A phenylalanine on an exposed strand lay at the centre of this site on NAD(P)H-quinone oxidoreductase subunit N from Prochlorococcus marinus. Nothing was measured in a lab: all structures and outcomes were computed.

Target sequence: MPLLLTGKKFHNDLKTNKCLAIFAPLEGGYETRLLRRMRAKGFKTFITSARGLGDPEVFLLKLHGVRPPHLGHQSVGRNGALGEVQQVIPQASELFNENDKNKLLWLLEGQVLSQSELESLIEICTKDNKLTIVVEMGGSRKLEWKSLSNYILDEFEN

Starting minibinder, 68 residues: DNVYKLAENTWLFEYDVEYDGETITVYAIVERDDDDDGDDEYLEFYFDKDVPGPVRLYIAAQFVLSVN

The predicted pose of the binder on its target:
Amino acid sequence: MPLLLTGKKFHNDLKTNKCLAIFAPLEGGYETRLLRRMRAKGFKTFITSARGLGDPEVFLLKLHGVRPPHLGHQSVGRNGALGEVQQVIPQASELFNENDKNKLLWLLEGQVLSQSELESLIEICTKDNKLTIVVEMGGSRKLEWKSLSNYILDEFEN
Amino acid sequence: DNVYKLAENTWLFEYDVEYDGETITVYAIVERDDDDDGDDEYLEFYFDKDVPGPVRLYIAAQFVLSVN
Repeated sequence: MPLLLTGKKFHNDLKTNKCLAIFAPLEGGYETRLLRRMRAKGFKTFITSARGLGDPEVFLLKLHGVRPPHLGHQSVGRNGALGEVQQVIPQASELFNENDKNKLLWLLEGQVLSQSELESLIEICTKDNKLTIVVEMGGSRKLEWKSLSNYILDEFEN
Repeated sequence: DNVYKLAENTWLFEYDVEYDGETITVYAIVERDDDDDGDDEYLEFYFDKDVPGPVRLYIAAQFVLSVN
């Protein structure tokens, strides 16, 4: 199936349903191509893993070389020997009021989410009309998606 | 609320959120993936307290809605 036709259907389904569960081959770059199309349609795209992470102090020190300032009393630059950190304070009113564009939150590793967590995502999408959410589930032989509501029905209630 | 630049395309946002009478400090790491076709924002979230999964998802969604 040509990706251009798939991308139009994906965009329309996301706009209609707001929350989708997606199943894609582990290889083939399908999420990259779909994200590119959504950016071309004016969406601001964000990607994160649905998997929870551990202690922030340990993670920030080990992986990014940064000690959060309020967790310690020393300058960040000293504890960030792996890298230097500069504090940047954006204008909050511009960050929170600047953009009325639609947002796409792409959640990787959605298979770790419980039924209640999936239901909370649907509630979140219904409360704000600017947000759409795509939950990437485990691998599949073909690219396919369904509304998150239908996914929950299929997996937990039927 | 604080924003720190960790690297050329990476920022740390540090802010408090109120939930169920408690103050939760959120650490959001934003890494901008700048390729030829435009930018995606890769996010990582950490919390200073043990927070239920639905609340963590809500906090992440609110961050996405507030960041441009």

The binder's fourth strand paired with the target strand carrying that residue, Phe46. Its first strand ran along target residues 85 to 88, and its helix lay against the target helix bearing Glu117 and Ile124.

## Mutant 1

Binder tyrosine 4, which rested on target Val85 and Gln87, was changed to threonine, and glutamate 14, which had no lasting contact, to histidine. The pair was predicted to be binding-neutral and was dropped. Thr4 lost those contacts, but the binder shifted and His14 met target Pro69 and Leu71, perhaps compensating.

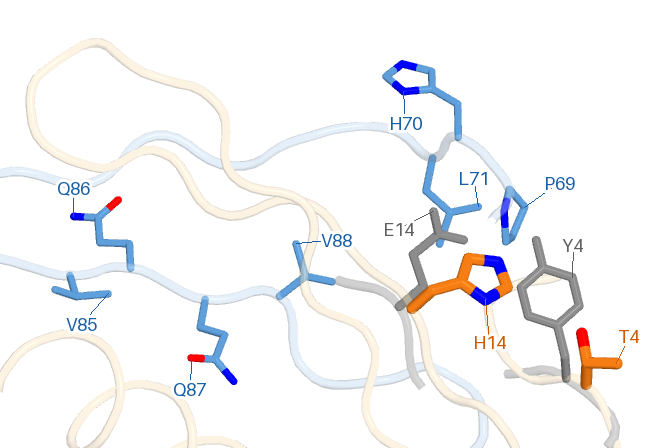
Tyrosine 4 to threonine and glutamate 14 to histidine near target Pro69, Leu71, Val85 and Gln87, with old side chains gray, new ones orange and target residues blue. Only one of the repeated predictions is pictured each time, with dashes for its possible hydrogen bonds; the text counts only contacts that most of the models share.

## Mutant 2

This mutant took tyrosine 4 to valine, again beside target Val85 and Gln87, and the non-contacting threonine 25 to histidine. Modelling suggested a binder as potent as the working design, which stayed unchanged. In a shifted pose, Val4 touched target Pro68 and His25 hydrogen-bonded to target His70. Tyr4 seemed replaceable, at least when other contacts formed.

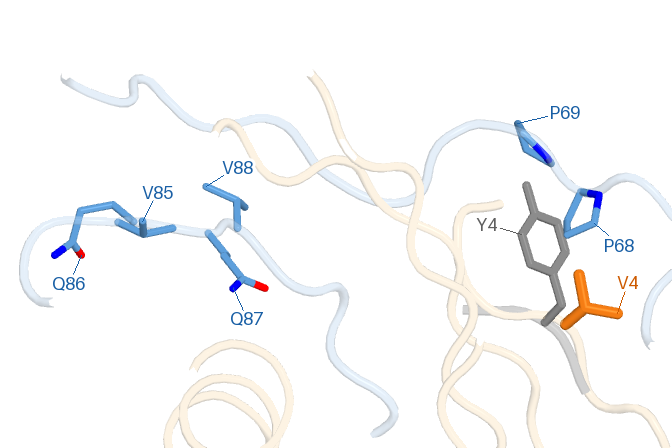
Tyrosine 4 to valine, with target Pro68, Val85 and Gln87.

## Mutant 3

Glutamate 41 to tyrosine was paired with alanine 61 to valine. The glutamate had lain against target Phe46 and formed a salt bridge with target Lys44; the alanine had grazed target Ile124 and Leu131. Against the working design, predicted binding was equivalent, and neither mutation was kept. Tyr41 preserved the packing and the backbone hydrogen bonds to target Thr45 and Ile47, while Val61 settled against Ile124. The salt bridge therefore looked dispensable.

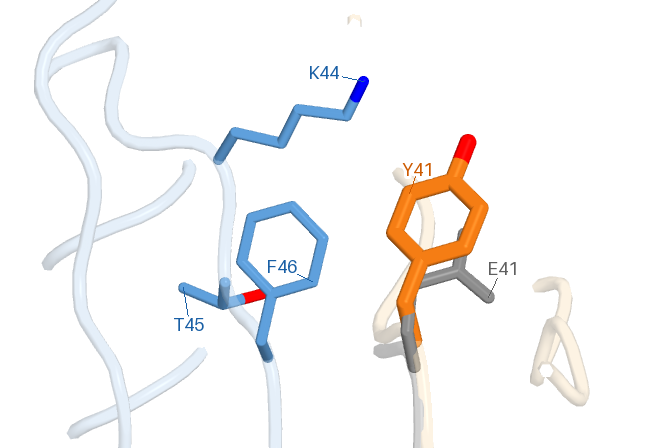
Glutamate 41 to tyrosine, beside target Lys44, Thr45 and Phe46.

## Mutant 4

Glycine 38, just within reach of target Arg39, went to aspartate, and leucine 65 to tyrosine. The leucine had sat against target Asp128 and Leu131, its backbone hydrogen-bonded to target Lys103. Computed affinity went sharply down, and the mutant was discarded. No reliable pose emerged, so its contacts were unknown. The ring may have been too bulky, or the strand may have needed glycine's flexibility.

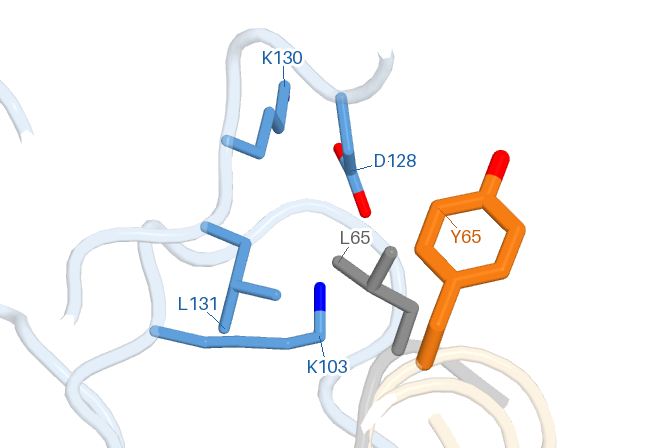
Leucine 65 to tyrosine, with target Lys103, Asp128 and Leu131.

## Mutant 5

Proline 54 to isoleucine and valine 64 to serine both altered the binder's helix. The proline had touched target Glu117 and Ser120, and the valine target Phe46, Lys103 and Leu105. With these in place, the target was predicted to be engaged far worse than by the working design, which was retained. The mutant could not be placed with confidence. A polar serine in a hydrophobic patch was one plausible cause, and loss of the rigid proline another.

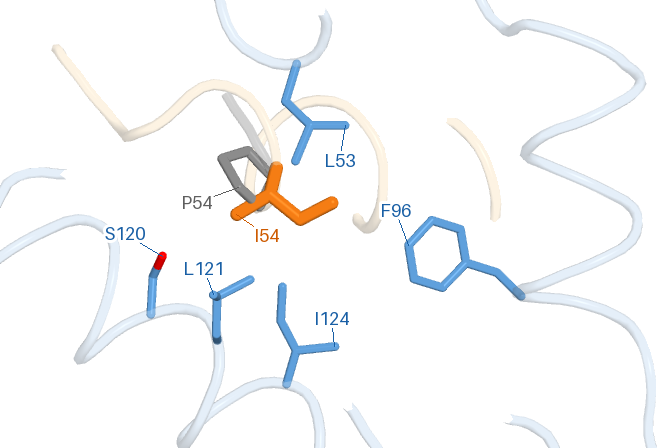
Proline 54 to isoleucine near target Ser120, Leu121 and Ile124, with the old binder overlaid on the new pose.

## Mutant 6

Tyrosine 58, which leaned on target Ile124, was changed to arginine, and alanine 60, with no stable partner, to methionine. This was a predicted gain for binding, and the mutant became the working design. Arg58 still lay on Ile124, and Met60 brushed target Thr48, Ser49 and Leu107. As the pose shifted, binder Arg56 gained a salt bridge to target Glu117 and a hydrogen bond to the backbone of target Ala50. The benefit may have come from this resettling, though neither mutation was tested alone.

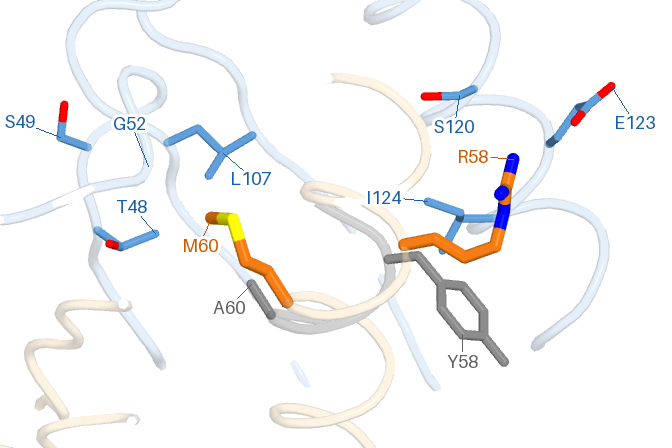
Tyrosine 58 to arginine and alanine 60 to methionine, with target Thr48, Leu107, Glu123 and Ile124.

## Mutant 7

Tyrosine 42, lying on target Ile47, went to arginine, and methionine 60, near target Thr48, Ser49 and Leu107, back to alanine. The pair was expected to render the binder less potent and was not adopted. Arg42 still touched Ile47, but Ala60 only skimmed target Leu53, and binder Arg56 lost its bond to target Ala50. This fitted a useful role for methionine, although arginine may also have suited the hydrophobic Ile47 less well.

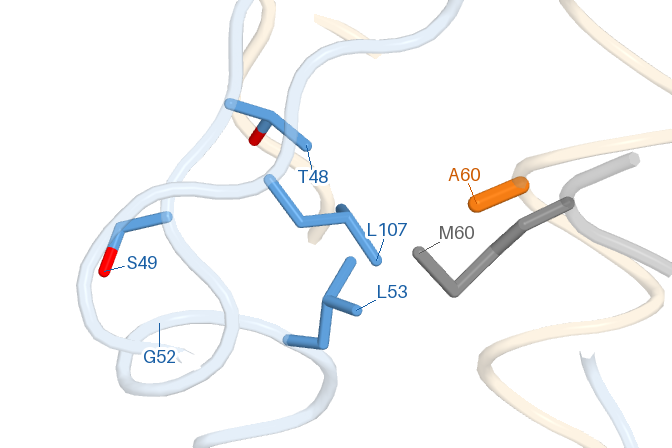
Methionine 60 to alanine, with target Thr48, Ser49, Leu53 and Leu107.

## Mutant 8

Leucine 43 to tryptophan came with glutamate 44 to serine. The leucine had pressed on target Phe46 and hydrogen-bonded through its backbone to target Ile47 and Thr48; the glutamate had scarcely reached Thr48. Predicted binding was slightly weaker than for the working design, which stood. Trp43 kept leucine's contacts and Ser44 remained marginal, but the pose moved and binder Phe13 left target Phe96. Accommodating the larger ring may have carried a small cost.

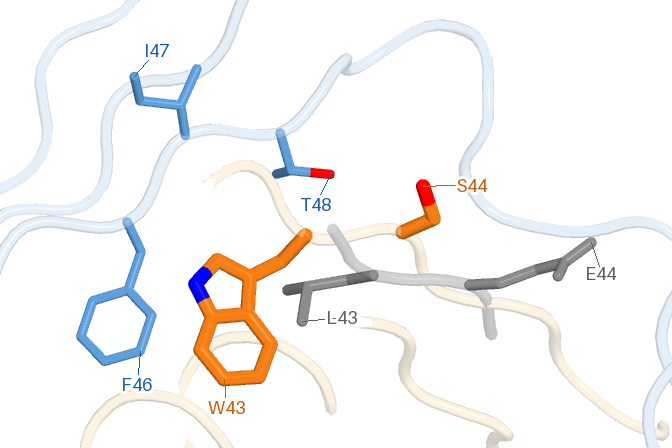
Leucine 43 to tryptophan and glutamate 44 to serine along target Phe46, Ile47 and Thr48, with the old binder overlaid on the new pose.

## Mutant 9

Aspartate 39, in light contact with target Arg39 and Thr45, was changed to tyrosine, and glutamate 41, the partner of target Lys44 and Phe46, to isoleucine. Computed affinity went up, and both mutations joined the working design. Tyr39 touched the target only lightly. Ile41 gave up the salt bridge but kept the packing and strand pairing, as might be expected of a branched, hydrophobic residue that favors strands. Binder Asp35 and Asp36 gained salt bridges to target Arg36, while binder Asp37 lost its own. Either mutation could have been responsible.

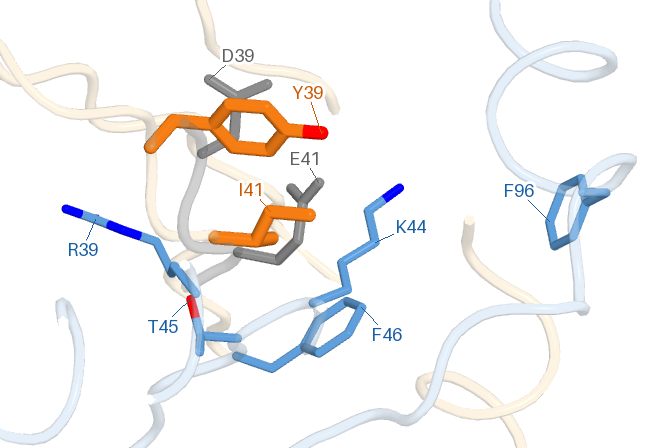
Aspartate 39 to tyrosine and glutamate 41 to isoleucine, with target Arg39, Lys44, Phe46 and Phe96.

## Mutant 10

Tyrosine 39, which grazed target Arg39, Lys44 and Thr45, went back to aspartate, and the non-contacting loop residue aspartate 50 to proline. With both in place, modelled engagement was worse, so the working design stayed. Asp39 remained peripheral and Pro50 found no partner, but binder Asp36 parted from target Arg36, and binder Val64 from target Leu105. The harm seemed indirect, acting through a shifted pose.

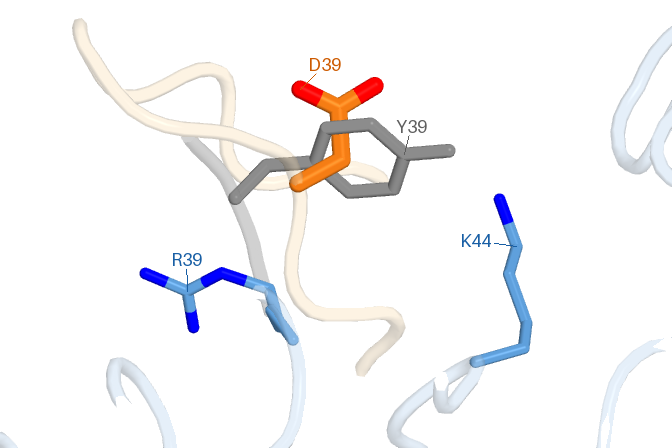
Tyrosine 39 to aspartate, near target Arg39 and Lys44.

## Mutant 11

Aspartate 36 to tyrosine was combined with asparagine 68 to tyrosine. The aspartate had formed a salt bridge with target Arg36, and the asparagine's backbone a hydrogen bond with target Lys44. The result was a predicted loss for binding and was set aside. Tyr36 lay against the arginine and hydrogen-bonded to it, while Tyr68 only brushed target Ser93, Phe96 and Asn97. Losing the charge pair may have mattered, as may the loosening of binder Val64 from target Lys103 and Leu105.

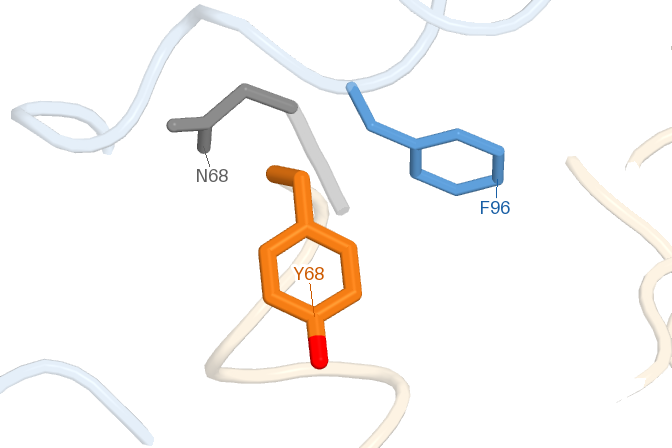
Asparagine 68 to tyrosine near target Phe96, with the old binder overlaid on the new pose.

## Mutant 12

Alanine 28 went to valine and glutamate 31 to arginine, both at third-strand positions without persistent target contact. Modelling suggested a slightly more potent binder, which became the working design. Neither new residue engaged the target, although binder Ile41 now reached target Phe96. Contacts at the mutated positions did not explain the small gain.

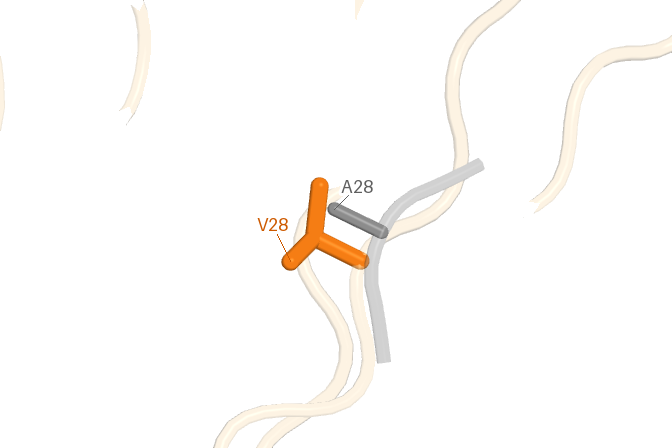
Alanine 28 to valine, with no target residue close enough to draw.

## Mutant 13

Leucine 57, against target Glu117 and Leu121, was changed to phenylalanine, and arginine 58, by now salt-bridged to target Glu123, to asparagine. Compared with the working design, predicted binding was equivalent, and the pair was dropped. Phe57 additionally reached target Leu113, while Asn58 rested on target Ile124. Extra packing may have offset the lost salt bridge, or that bridge may have contributed little.

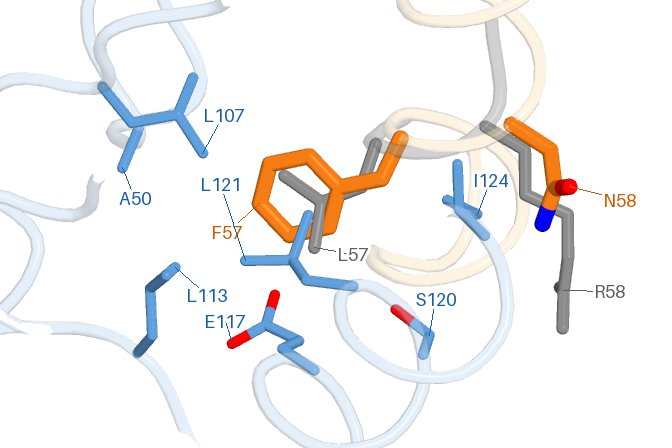
Leucine 57 to phenylalanine and arginine 58 to asparagine, with target Leu113, Glu117, Leu121 and Ile124.

## Mutant 14

Tyrosine 39 to aspartate came with asparagine 68 to glutamine. The old residues' backbones had hydrogen-bonded to target Arg39 and Lys44 respectively, and the asparagine had also touched target Asn99. Computed affinity went down, and neither mutation was kept. Gln68 retained the Lys44 bond and met target Phe96, but Asp39 lost its hydrogen bond, and binder Asp35 its salt bridges to target Arg36 and Arg39. Both returns to aspartate thus pointed to a benefit from Tyr39, without isolating it.

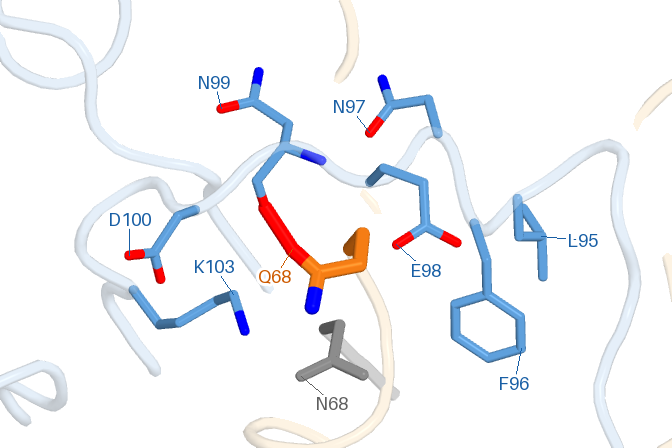
Asparagine 68 to glutamine, with target Phe96, Asn99 and Lys103.

## What the target asked of a binder

The best design overall was mutant 12: DNVYKLAENTWLFEYDVEYDGETITVYVIVRRDDDDDGYDIYLEFYFDKDVPGPVRLRIMAQFVLSVN

It differed from the start by Val28, Arg31, Tyr39, Ile41, Arg58 and Met60, and was predicted to bind far better, with a confidently modelled interface.

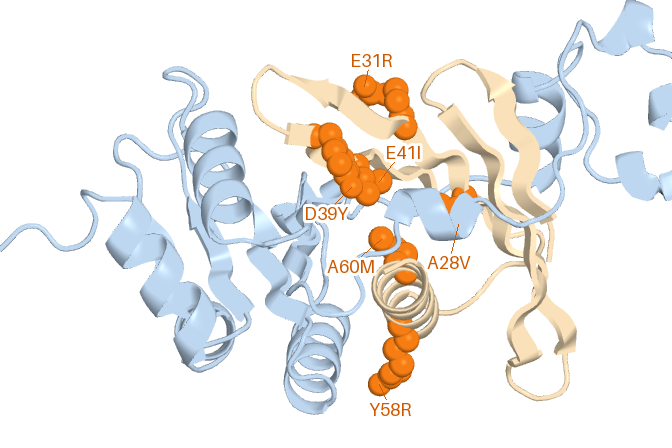
The final complex, with the target pale blue, the binder pale orange and side chains that differ from the start as orange spheres.

The predictions favored a binder strand paired with target Thr45 and Ile47, with medium-sized hydrophobic side chains at binder positions 41 and 43 covering target Phe46. They also favored aspartates at binder positions 35 to 37 and 40 facing target Arg36 and Arg39, but tyrosine at position 39. On the binder's helix, the preferred design had methionine at 60, a hydrophobic residue at 57 against target Leu121, and aliphatic residues at 64 and 65 against target Leu105 and Leu131. Binder positions 4 and 58 appeared more tolerant.

Since mutations came in pairs, the warnings applied to pairs too. The predictions most strongly disfavored binder Asp38 with Tyr65, and Ile54 with Ser64. They also argued against Arg42 with Ala60, tyrosines at 36 and 68, both pairs restoring Asp39 and, more mildly, Trp43 with Ser44.